The target is a phage ABA sandwich domain-containing protein from Bacillaceae, and the sequence used may represent a single domain. The site was a largely helical surface with adjoining loops, where hydrophobic side chains lay among charged ones. The binder was a nanobody (VHH). All structures and outcomes described here were computed, and no binding was measured.

Target sequence: MNKKDRIVREILGWKEHGKNCWYDVEKDAFVHESYFLPEKFMEHAMVIVKKLEMFGVKYRTNGVSIVCFDNAVGTGATLPEAITDAAYALIEDYYSVAENRS

Starting nanobody: QVQLQESGGGLVQPGGSLRLSCSASGSTISGYIMGWYRQALGKQRELVANIARGGNTYYIDSVKGRFTISRDNAKNMVYLQMNSLKPEDTAVYFCNARLFPFTSSGDEYNYWGQGTQVTVSS

Folding the sequences together gives this model.
């Protein structure tokens, strides 16, 4: 599972629907994977940011290349890439902590 | 395992106030994102407010400025202060505890109370 698929599944809660397609349960809408490119388009990256903010996650950035979601840090050549990288790092941090909790 | 019990619901006139309480047992809430959701008759359950373990909050637009979520980790309690209530706020209100800030379909670490009815009627 690639980084985008992990973010879509975990953070956005979309469900796999056939080949290369997702179902957005909240909007009752189908989304082909080519329509959601968060590493490329800021508008798509902001979907991730807004979803995390709904759970009280703090979004911080230098505006160009570094993003933090709480204590998870991501970097990239562009802000959308940094957002996506940070979202993936947040997922990794939480699953690592969950494994280590008794 | 976290068990959640809501209280403080009731019947109130438009413009009135209520304070909902959520008592947690089985585990401390300090490691959890705590939230209030509501479900009106014939509708899907919707988020009202969340409060992160560090205290950062989120509110849906329709309740901003009127509702305040808070937590008291020492007492294992979460609260929702509801002011300027409107008929549209009528719903069963559910307390929620979740470990992850994710929408994922696997809800192993996602706990719900039984709900408390809030009715706003003239």
């Amino acid at each position: 599972m690639n980084k985008k698929d992990r973010i879509v599944r975990e953070i956005l809660g979309w469900k796999e629907h056939g080949k290369n397609c997702w179902y957005d349960v909240e909007k009752d809408a189908f989304v082909h994977e080519s329509y959601f490119l968060p590493e490329k388009f800021m508008e798509h990256a902001m979907v991730i940011v807004k979803k995390l903010e709904m759970f009280g996650v703090k979004y911080r950035t230098n505006g160009v290349s570094i993003v933090c979601f709480d204590n998870a840090v991501g970097t990239g050549a562009t802000l959308p890439e940094a957002i996506t990288d940070a979202a993936y790092a947040l997922i990794e941090d939480y699953y690592s902590v969950a494994e280590n909790r008794s | 395992q976290v068990q959640l019990q809501e209280s403080g619901g009731g019947l109130v006139q438009p413009g009135g106030s209520l304070r909902l309480s959520c008592s947690a047992s089985g585990s401390t809430i300090s490691g959890y994102i705590m939230g209030w959701y509501r479900q009106a008759l014939g509708k899907q359950r919707e988020l009202v407010a969340n409060i992160a373990r560090g205290g950062n909050t989120y509110y849906i637009d329709s309740v901003k400025g009127r509702f305040t979520i808070s937590r008291d980790n020492a007492k294992n309690m979460v609260y929702l202060q509801m002011n300027s209530l409107k008929p549209e706020d009528t719903a069963v209100y559910f307390c929620n505890a979740r470990l992850f800030p994710f929408t994922s379909s696997g809800d192993e670490y996602n706990y719900w109370g039984q709900g408390t009815q809030v009715t706003v009627s003239s």

Numbering runs sequentially along each chain, without an antibody scheme, and residues are the nanobody's unless assigned to the target. At the start, CDR2 lay along target residues Glu53 to Lys58, while CDR3 reached target Glu10 to Gly13, Phe55 and the helix bearing Tyr94. Each variant was built on, and compared with, the best design up to that point, called the working design.

## Variant 1

The swap was Phe100 to His, in CDR3. Predicted affinity for the target worsened. Phe100 had rested against target Tyr94, Tyr95 and Ala98, whereas His reached only Tyr94. The smaller, more polar ring probably covered this hydrophobic patch less well, and it was not kept.

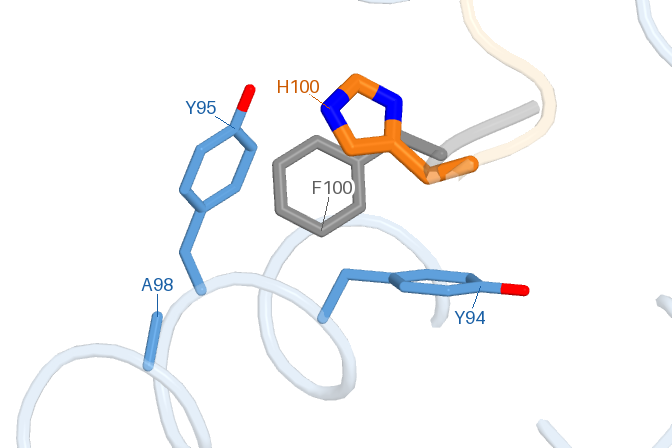
Phe100 to His beside target Tyr94, Tyr95 and Ala98, with the old side chain gray, the new one orange and target residues blue. Dashes in these pictures mark polar contacts in a single prediction; the text counts only contacts that most of the models share.

## Variant 2

Carrying Asn56 to Gly in CDR2 and Phe100 to His, the nanobody was predicted to bind far more weakly than the working design. Asn56 had hydrogen-bonded to the backbone of target Gly56 and leaned on target Lys58, which glycine only grazed. The nanobody settled differently, with His100 hydrogen-bonding to target Tyr95 but missing Tyr94 and Ala98. Both swaps were discarded.

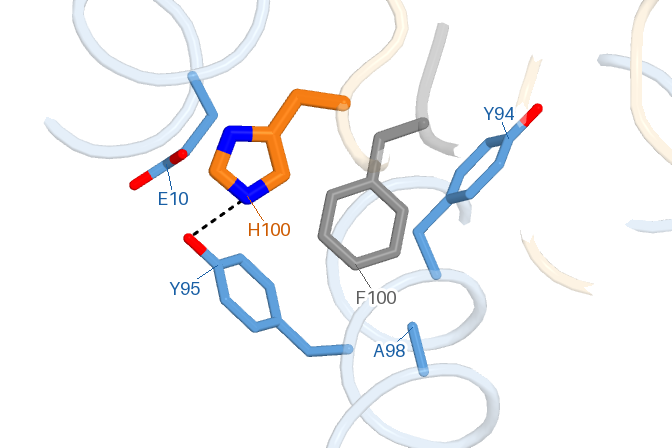
Phe100 to His, with target Glu10, Tyr94, Tyr95 and Ala98.

## Variant 3

In the presence of Gly31 to Ile in CDR1 and Asn56 to Gly, modelled binding appeared enhanced. Gly31 had scarcely reached target Arg101, but Ile lay against both that residue and target Val97. Position 56 again gave up its hydrogen bond. As the nanobody repositioned, Ile33 met target Phe55, and Phe102 formed a backbone hydrogen bond with target Glu10. The added nonpolar contact may have helped, although neither swap was tested alone. This became the working design.

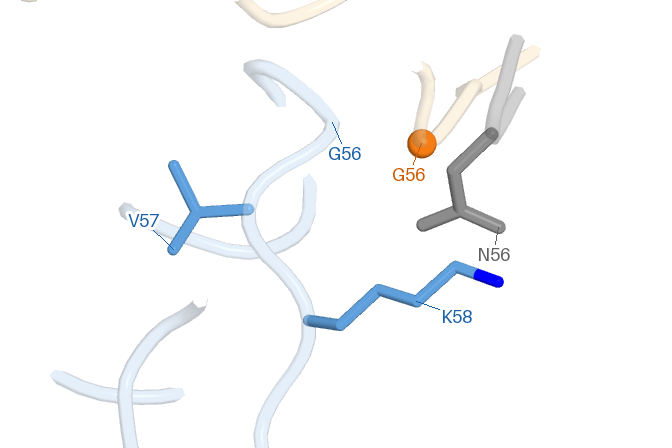
Asn56 to Gly, with target Gly56, Val57 and Lys58.

## Variant 4

When the nanobody carried Ile31 to Ser and Gly56 to Asn, its predicted affinity fell. Asn56 recovered its hydrogen bond to the target Gly56 backbone, but the small, polar Ser31 made no lasting contact. The binding arrangement moved, and Phe102 lost its backbone bond to target Glu10. The restored bond evidently did not offset these losses, so Ile31 and Gly56 stayed.

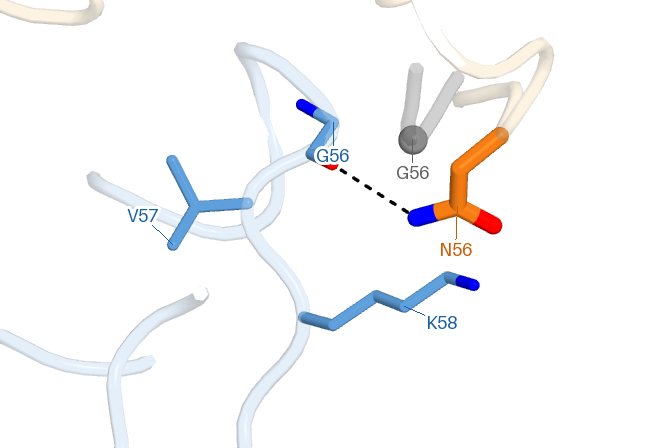
Gly56 to Asn, with target Gly56, Val57 and Lys58.

## Variant 5

The swaps were Gly56 to His and Tyr58 to Asn, both in CDR2. Predicted affinity worsened greatly. Tyr58 had lain against target Glu53 and Met54, while Gly56 had made only glancing contact. The variant could not be placed reliably on the target, leaving no new contacts to interpret, and it was dropped.

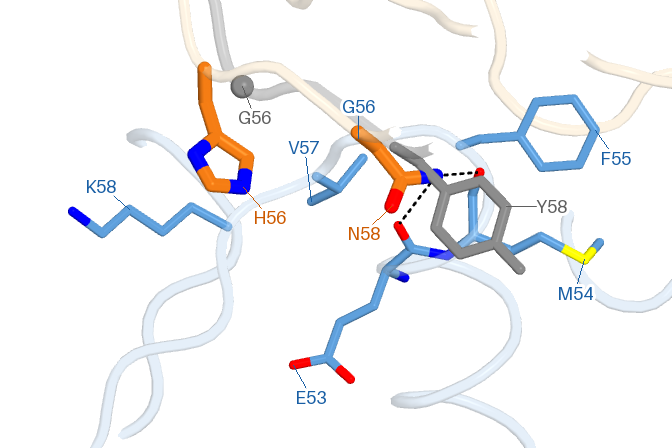
Gly56 to His and Tyr58 to Asn, with target residues Glu53 to Lys58.

## Variant 6

With Ile31 to Leu and, in CDR3, Phe102 to Leu, the nanobody was expected to be a much weaker binder. Leu31 preserved the contacts with target Val97 and Arg101. Phe102 had spanned target Glu10 to Gly13, its backbone hydrogen-bonding to target Glu10 and Tyr95, whereas Leu102 merely touched Glu10. The lost hydrogen bonds were a plausible cause, though the swaps were not separated. Neither was retained.

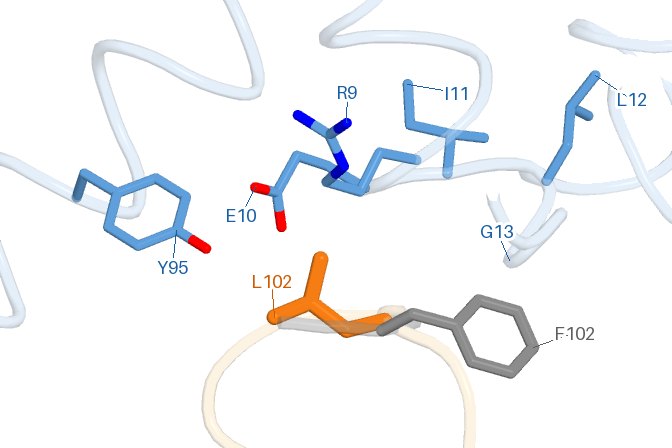
Phe102 to Leu, with target Arg9 to Gly13 and Tyr95.

## Variant 7

In the presence of Gly56 to Gln and, in CDR3, Pro101 to Asn, predicted binding appeared sharply diminished. Pro101 had sat against target Ile11 and Phe55, and no dependable arrangement emerged for the variant. Replacing a rigid, nonpolar proline could have loosened the loop, but Gln56 might equally have been responsible. The working design was unchanged.

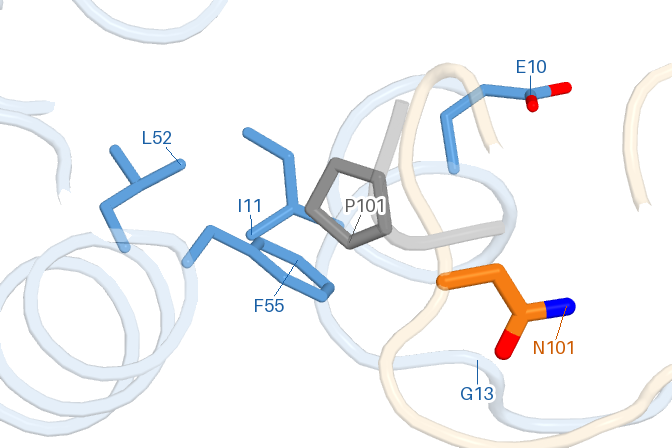
Pro101 to Asn, with target Glu10, Ile11, Gly13, Leu52 and Phe55.

## Variant 8

When the nanobody carried Phe102 to Gly and Tyr109 to Glu, both in CDR3, its predicted affinity rose. Gly102 gave up the ring's contacts but hydrogen-bonded, backbone to backbone, with target Ile11 as well as Glu10. Tyr109 had hardly engaged the target, whereas Glu109 formed a salt bridge with target Arg101. Tyr32 also gained a hydrogen bond to that arginine, and target Lys15 acquired a hydrogen bond from Ser104 and a salt bridge with Asp107.

Glycine may have let the backbone approach closely while glutamate supplied a complementary charge, but their separate effects were unknown. Both were carried forward.

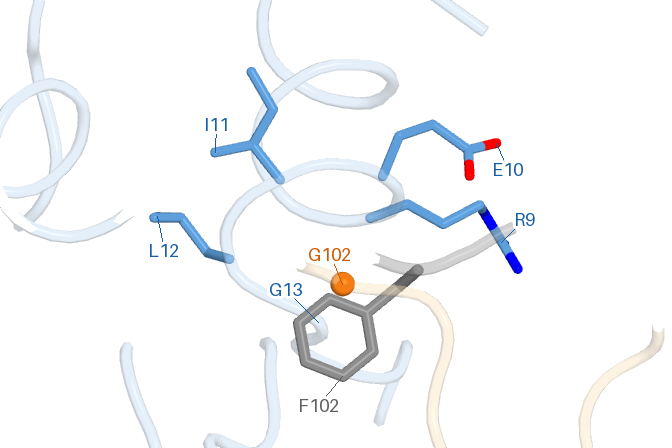
Phe102 to Gly, with target residues Arg9 to Gly13.

## Variant 9

The swap was Ala52 to Thr, in CDR2. Predicted affinity worsened greatly. Both side chains touched target Gly56 and Val57, and Pro101 gained contact with target Tyr94, so the contacts did not explain the decline. A branched side chain may have fitted poorly so near the target loop. Ala52 was kept.

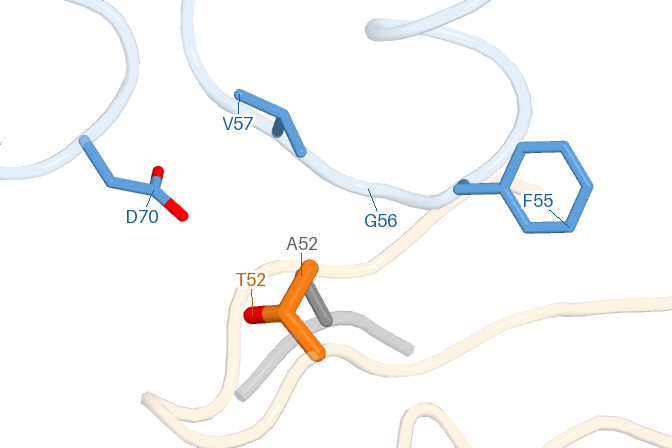
Ala52 to Thr, with target Phe55, Gly56, Val57 and Asp70.

## Variant 10

Carrying Asn50 to Thr in CDR2 and Gly102 to Ser, the nanobody was predicted to be a far weaker binder. Thr50 preserved the hydrogen bond to the target Met54 backbone and the contact with target Phe55. Ser102 gained a hydrogen bond to the target Arg9 backbone but lost the one to target Ile11. Phe100 also parted from target Glu10 and Ile91. Serine may have disturbed the loop's fit, although Thr50 could have contributed, and both were rejected.

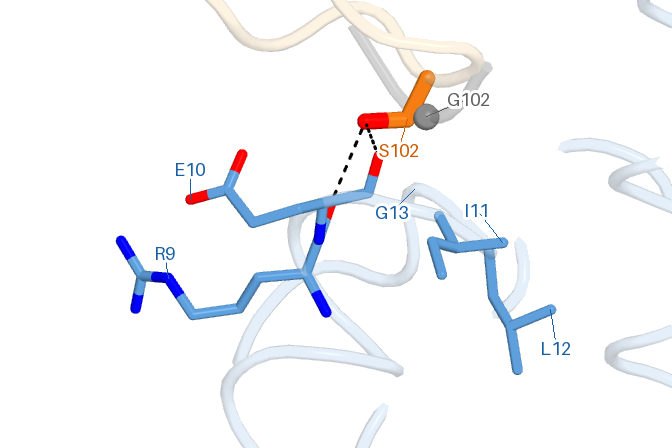
Gly102 to Ser, with target residues Arg9 to Gly13.

## Variant 11

In the presence of Tyr58 to Asn alone, modelled binding appeared diminished. Asn still touched target Met54 and added a hydrogen bond to its backbone, but no longer reached target Glu53. The broad aromatic ring was probably worth more than the new bond, and Tyr58 stayed.

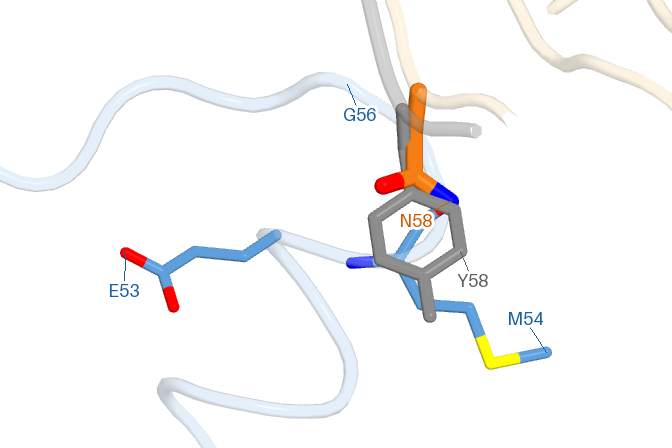
Tyr58 to Asn, with target Glu53, Met54 and Gly56.

## Variant 12

With Arg98 to Phe in CDR3, predicted affinity fell steeply. Arg98 had rested against target Phe55, but the variant yielded no trustworthy complex. A rigid ring apparently could not stand in for the long, flexible arginine, even beside an aromatic partner. The swap was dropped.

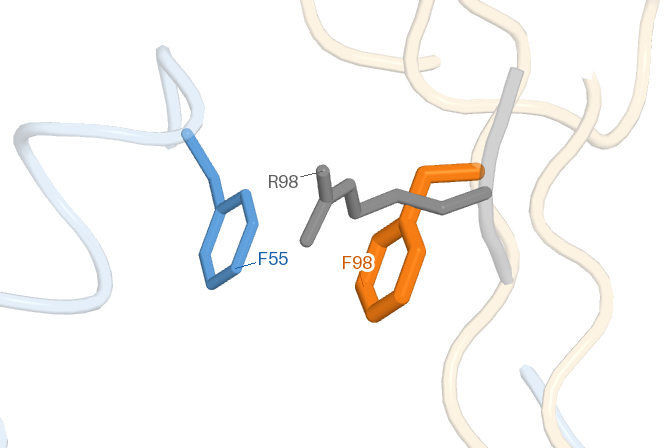
Arg98 to Phe, with target Phe55.

## Variant 13

The swap was Gly56 to Gln, this time alone. Predicted affinity worsened greatly. Gln pressed against target Gly56 and Lys58, which glycine had only brushed. However, Ala52 lost target Val57, and both Ser104 and Asp107 lost target Lys15. The longer side chain may have nudged the nanobody out of its fit, and Gly56 remained.

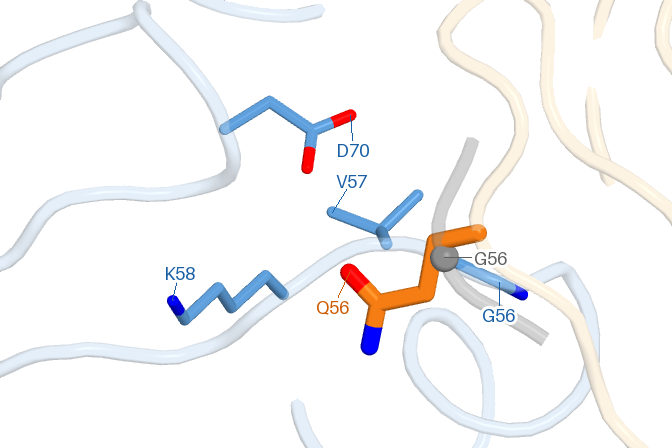
Gly56 to Gln, with target Gly56, Val57, Lys58 and Asp70.

## Variant 14

Carrying Tyr32 to Ile and Ile33 to His, both in CDR1, the nanobody was expected to bind much more weakly. Ile32 touched target Tyr94 but could not reproduce the hydrogen bond to target Arg101, while His33 still met target Phe55. In an altered orientation, Ile29 took over from Ile31 at target Val97 and Arg101, and Arg53 lost a salt bridge with target Asp93. Either swap could have driven this rearrangement, and neither was kept.

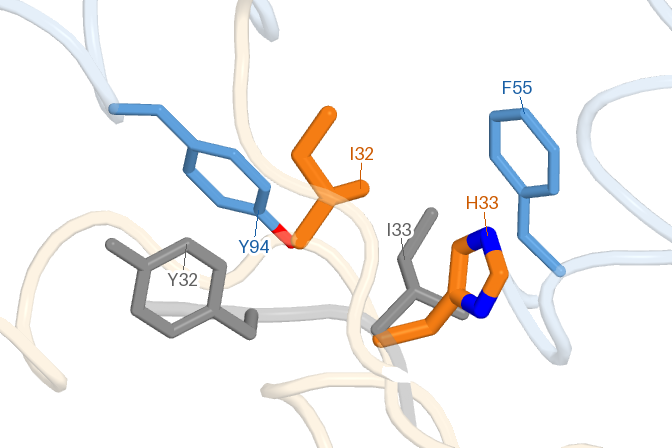
Tyr32 to Ile and Ile33 to His, with target Phe55 and Tyr94, the old binder laid onto the new pose.

## Variant 15

In the presence of Tyr32 to Glu, predicted binding appeared greatly diminished. An acid might have seemed a natural partner for target Arg101, but no reliable placement was found. Glutamate perhaps lacked the reach and bulk of the tyrosine that had hydrogen-bonded there. Tyr32 was retained.

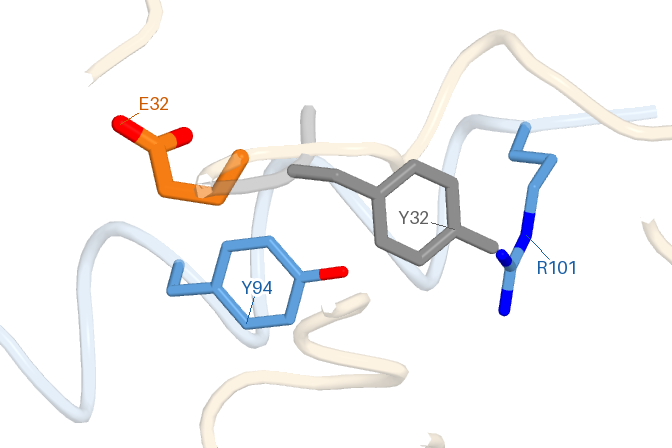
Tyr32 to Glu, with target Tyr94 and Arg101, the variant laid onto the earlier design's pose.

## Variant 16

When the nanobody carried Phe100 to Leu, its predicted affinity rose. Leu touched the same target residues as Phe, namely Glu10, Ile91, Tyr94 and Tyr95. Around it, Ile31 gained target Ala98, Ile33 gained target Tyr94 and Leu99 gained target Tyr95, although the salt bridge between Asp107 and target Lys15 was lost. Leucine, smaller than phenylalanine but nonpolar unlike histidine, may have let its neighbors settle closer to the helix. This became the working design.

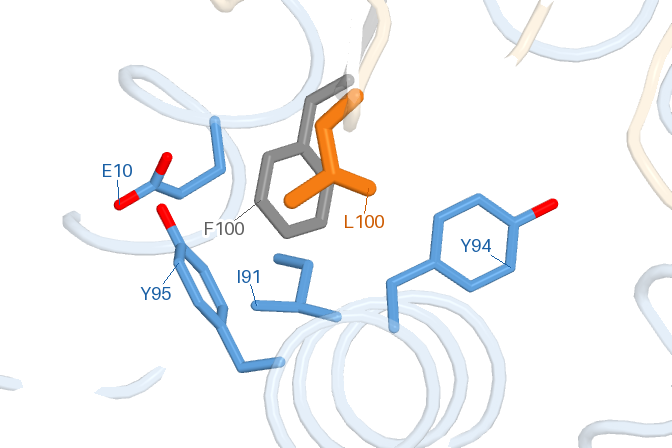
Phe100 to Leu, with target Glu10, Ile91, Tyr94 and Tyr95.

## Variant 17

The swap was Tyr32 to Val. Predicted affinity worsened greatly. Val touched target Tyr94 but offered no hydrogen bond to target Arg101, and Ile31 lost target Val97, Ala98 and Arg101. The resemblance to the Ile32 variant suggested that tyrosine helped hold CDR1 in place. The swap was not kept.

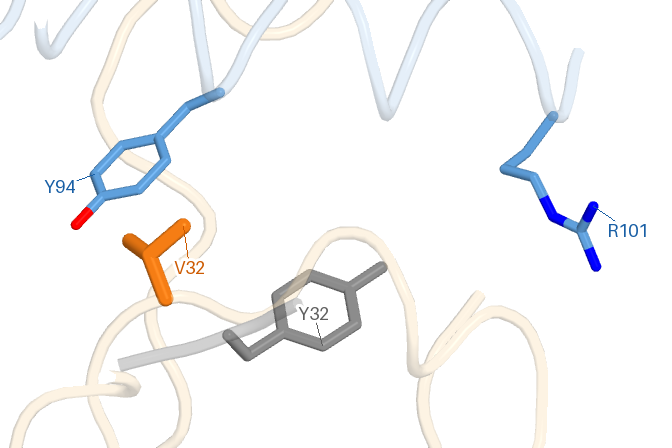
Tyr32 to Val, with target Tyr94 and Arg101.

## Variant 18

With Ala52 to Ile and Tyr58 to Arg, the nanobody was predicted to be a far weaker binder. Ala52 had fitted against target Gly56 and Val57, and Tyr58 against target Met54. The variant had no credible placement, so the cause was unresolved, although earlier single swaps at both positions had also been unfavorable. Both were discarded.

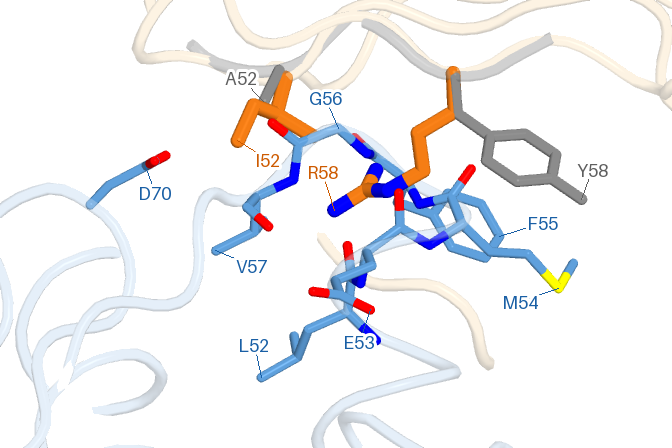
Ala52 to Ile and Tyr58 to Arg, with target Leu52 to Val57 and Asp70, the variant laid onto the earlier design's pose.

## The final design and the target's preferences

Variant 16 was the best design overall, combining Gly31 to Ile, Asn56 to Gly, Phe100 to Leu, Phe102 to Gly and Tyr109 to Glu. It was predicted to bind far better than the starting nanobody, and its interface was modelled with confidence.

Final nanobody: QVQLQESGGGLVQPGGSLRLSCSASGSTISIYIMGWYRQALGKQRELVANIARGGGTYYIDSVKGRFTISRDNAKNMVYLQMNSLKPEDTAVYFCNARLLPGTSSGDEENYWGQGTQVTVSS

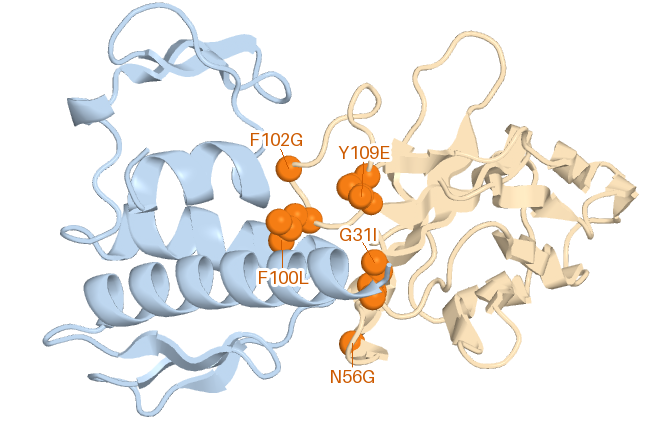
The whole final complex, with the target pale blue, the nanobody pale orange and side chains that differ from the start as orange spheres.

The predictions favored nonpolar side chains along the target helix from Ile91 to Arg101, notably Ile31 and Leu100, supported by Ile33 and Leu99. Target Met54 and Phe55 were covered by Asn50, Tyr58, Arg98 and Pro101. Charged target residues had polar partners: Tyr32 and Glu109 for Arg101, Arg53 for Asp93 and Ser104 for Lys15. Small residues were favored near the target backbone, with Ala52 and Gly56 beside target Gly56, and Gly102 hydrogen-bonding to target Glu10 and Ile11. The support for Ile31, Gly102 and Glu109 came from paired swaps and was therefore less direct.

The predictions argued against replacing Tyr32, enlarging Ala52, or placing Gln at 56, Asn at 58, Phe at 98 or His at 100. An added hydrogen bond or local contact was generally not enough when it came at the expense of the surrounding fit.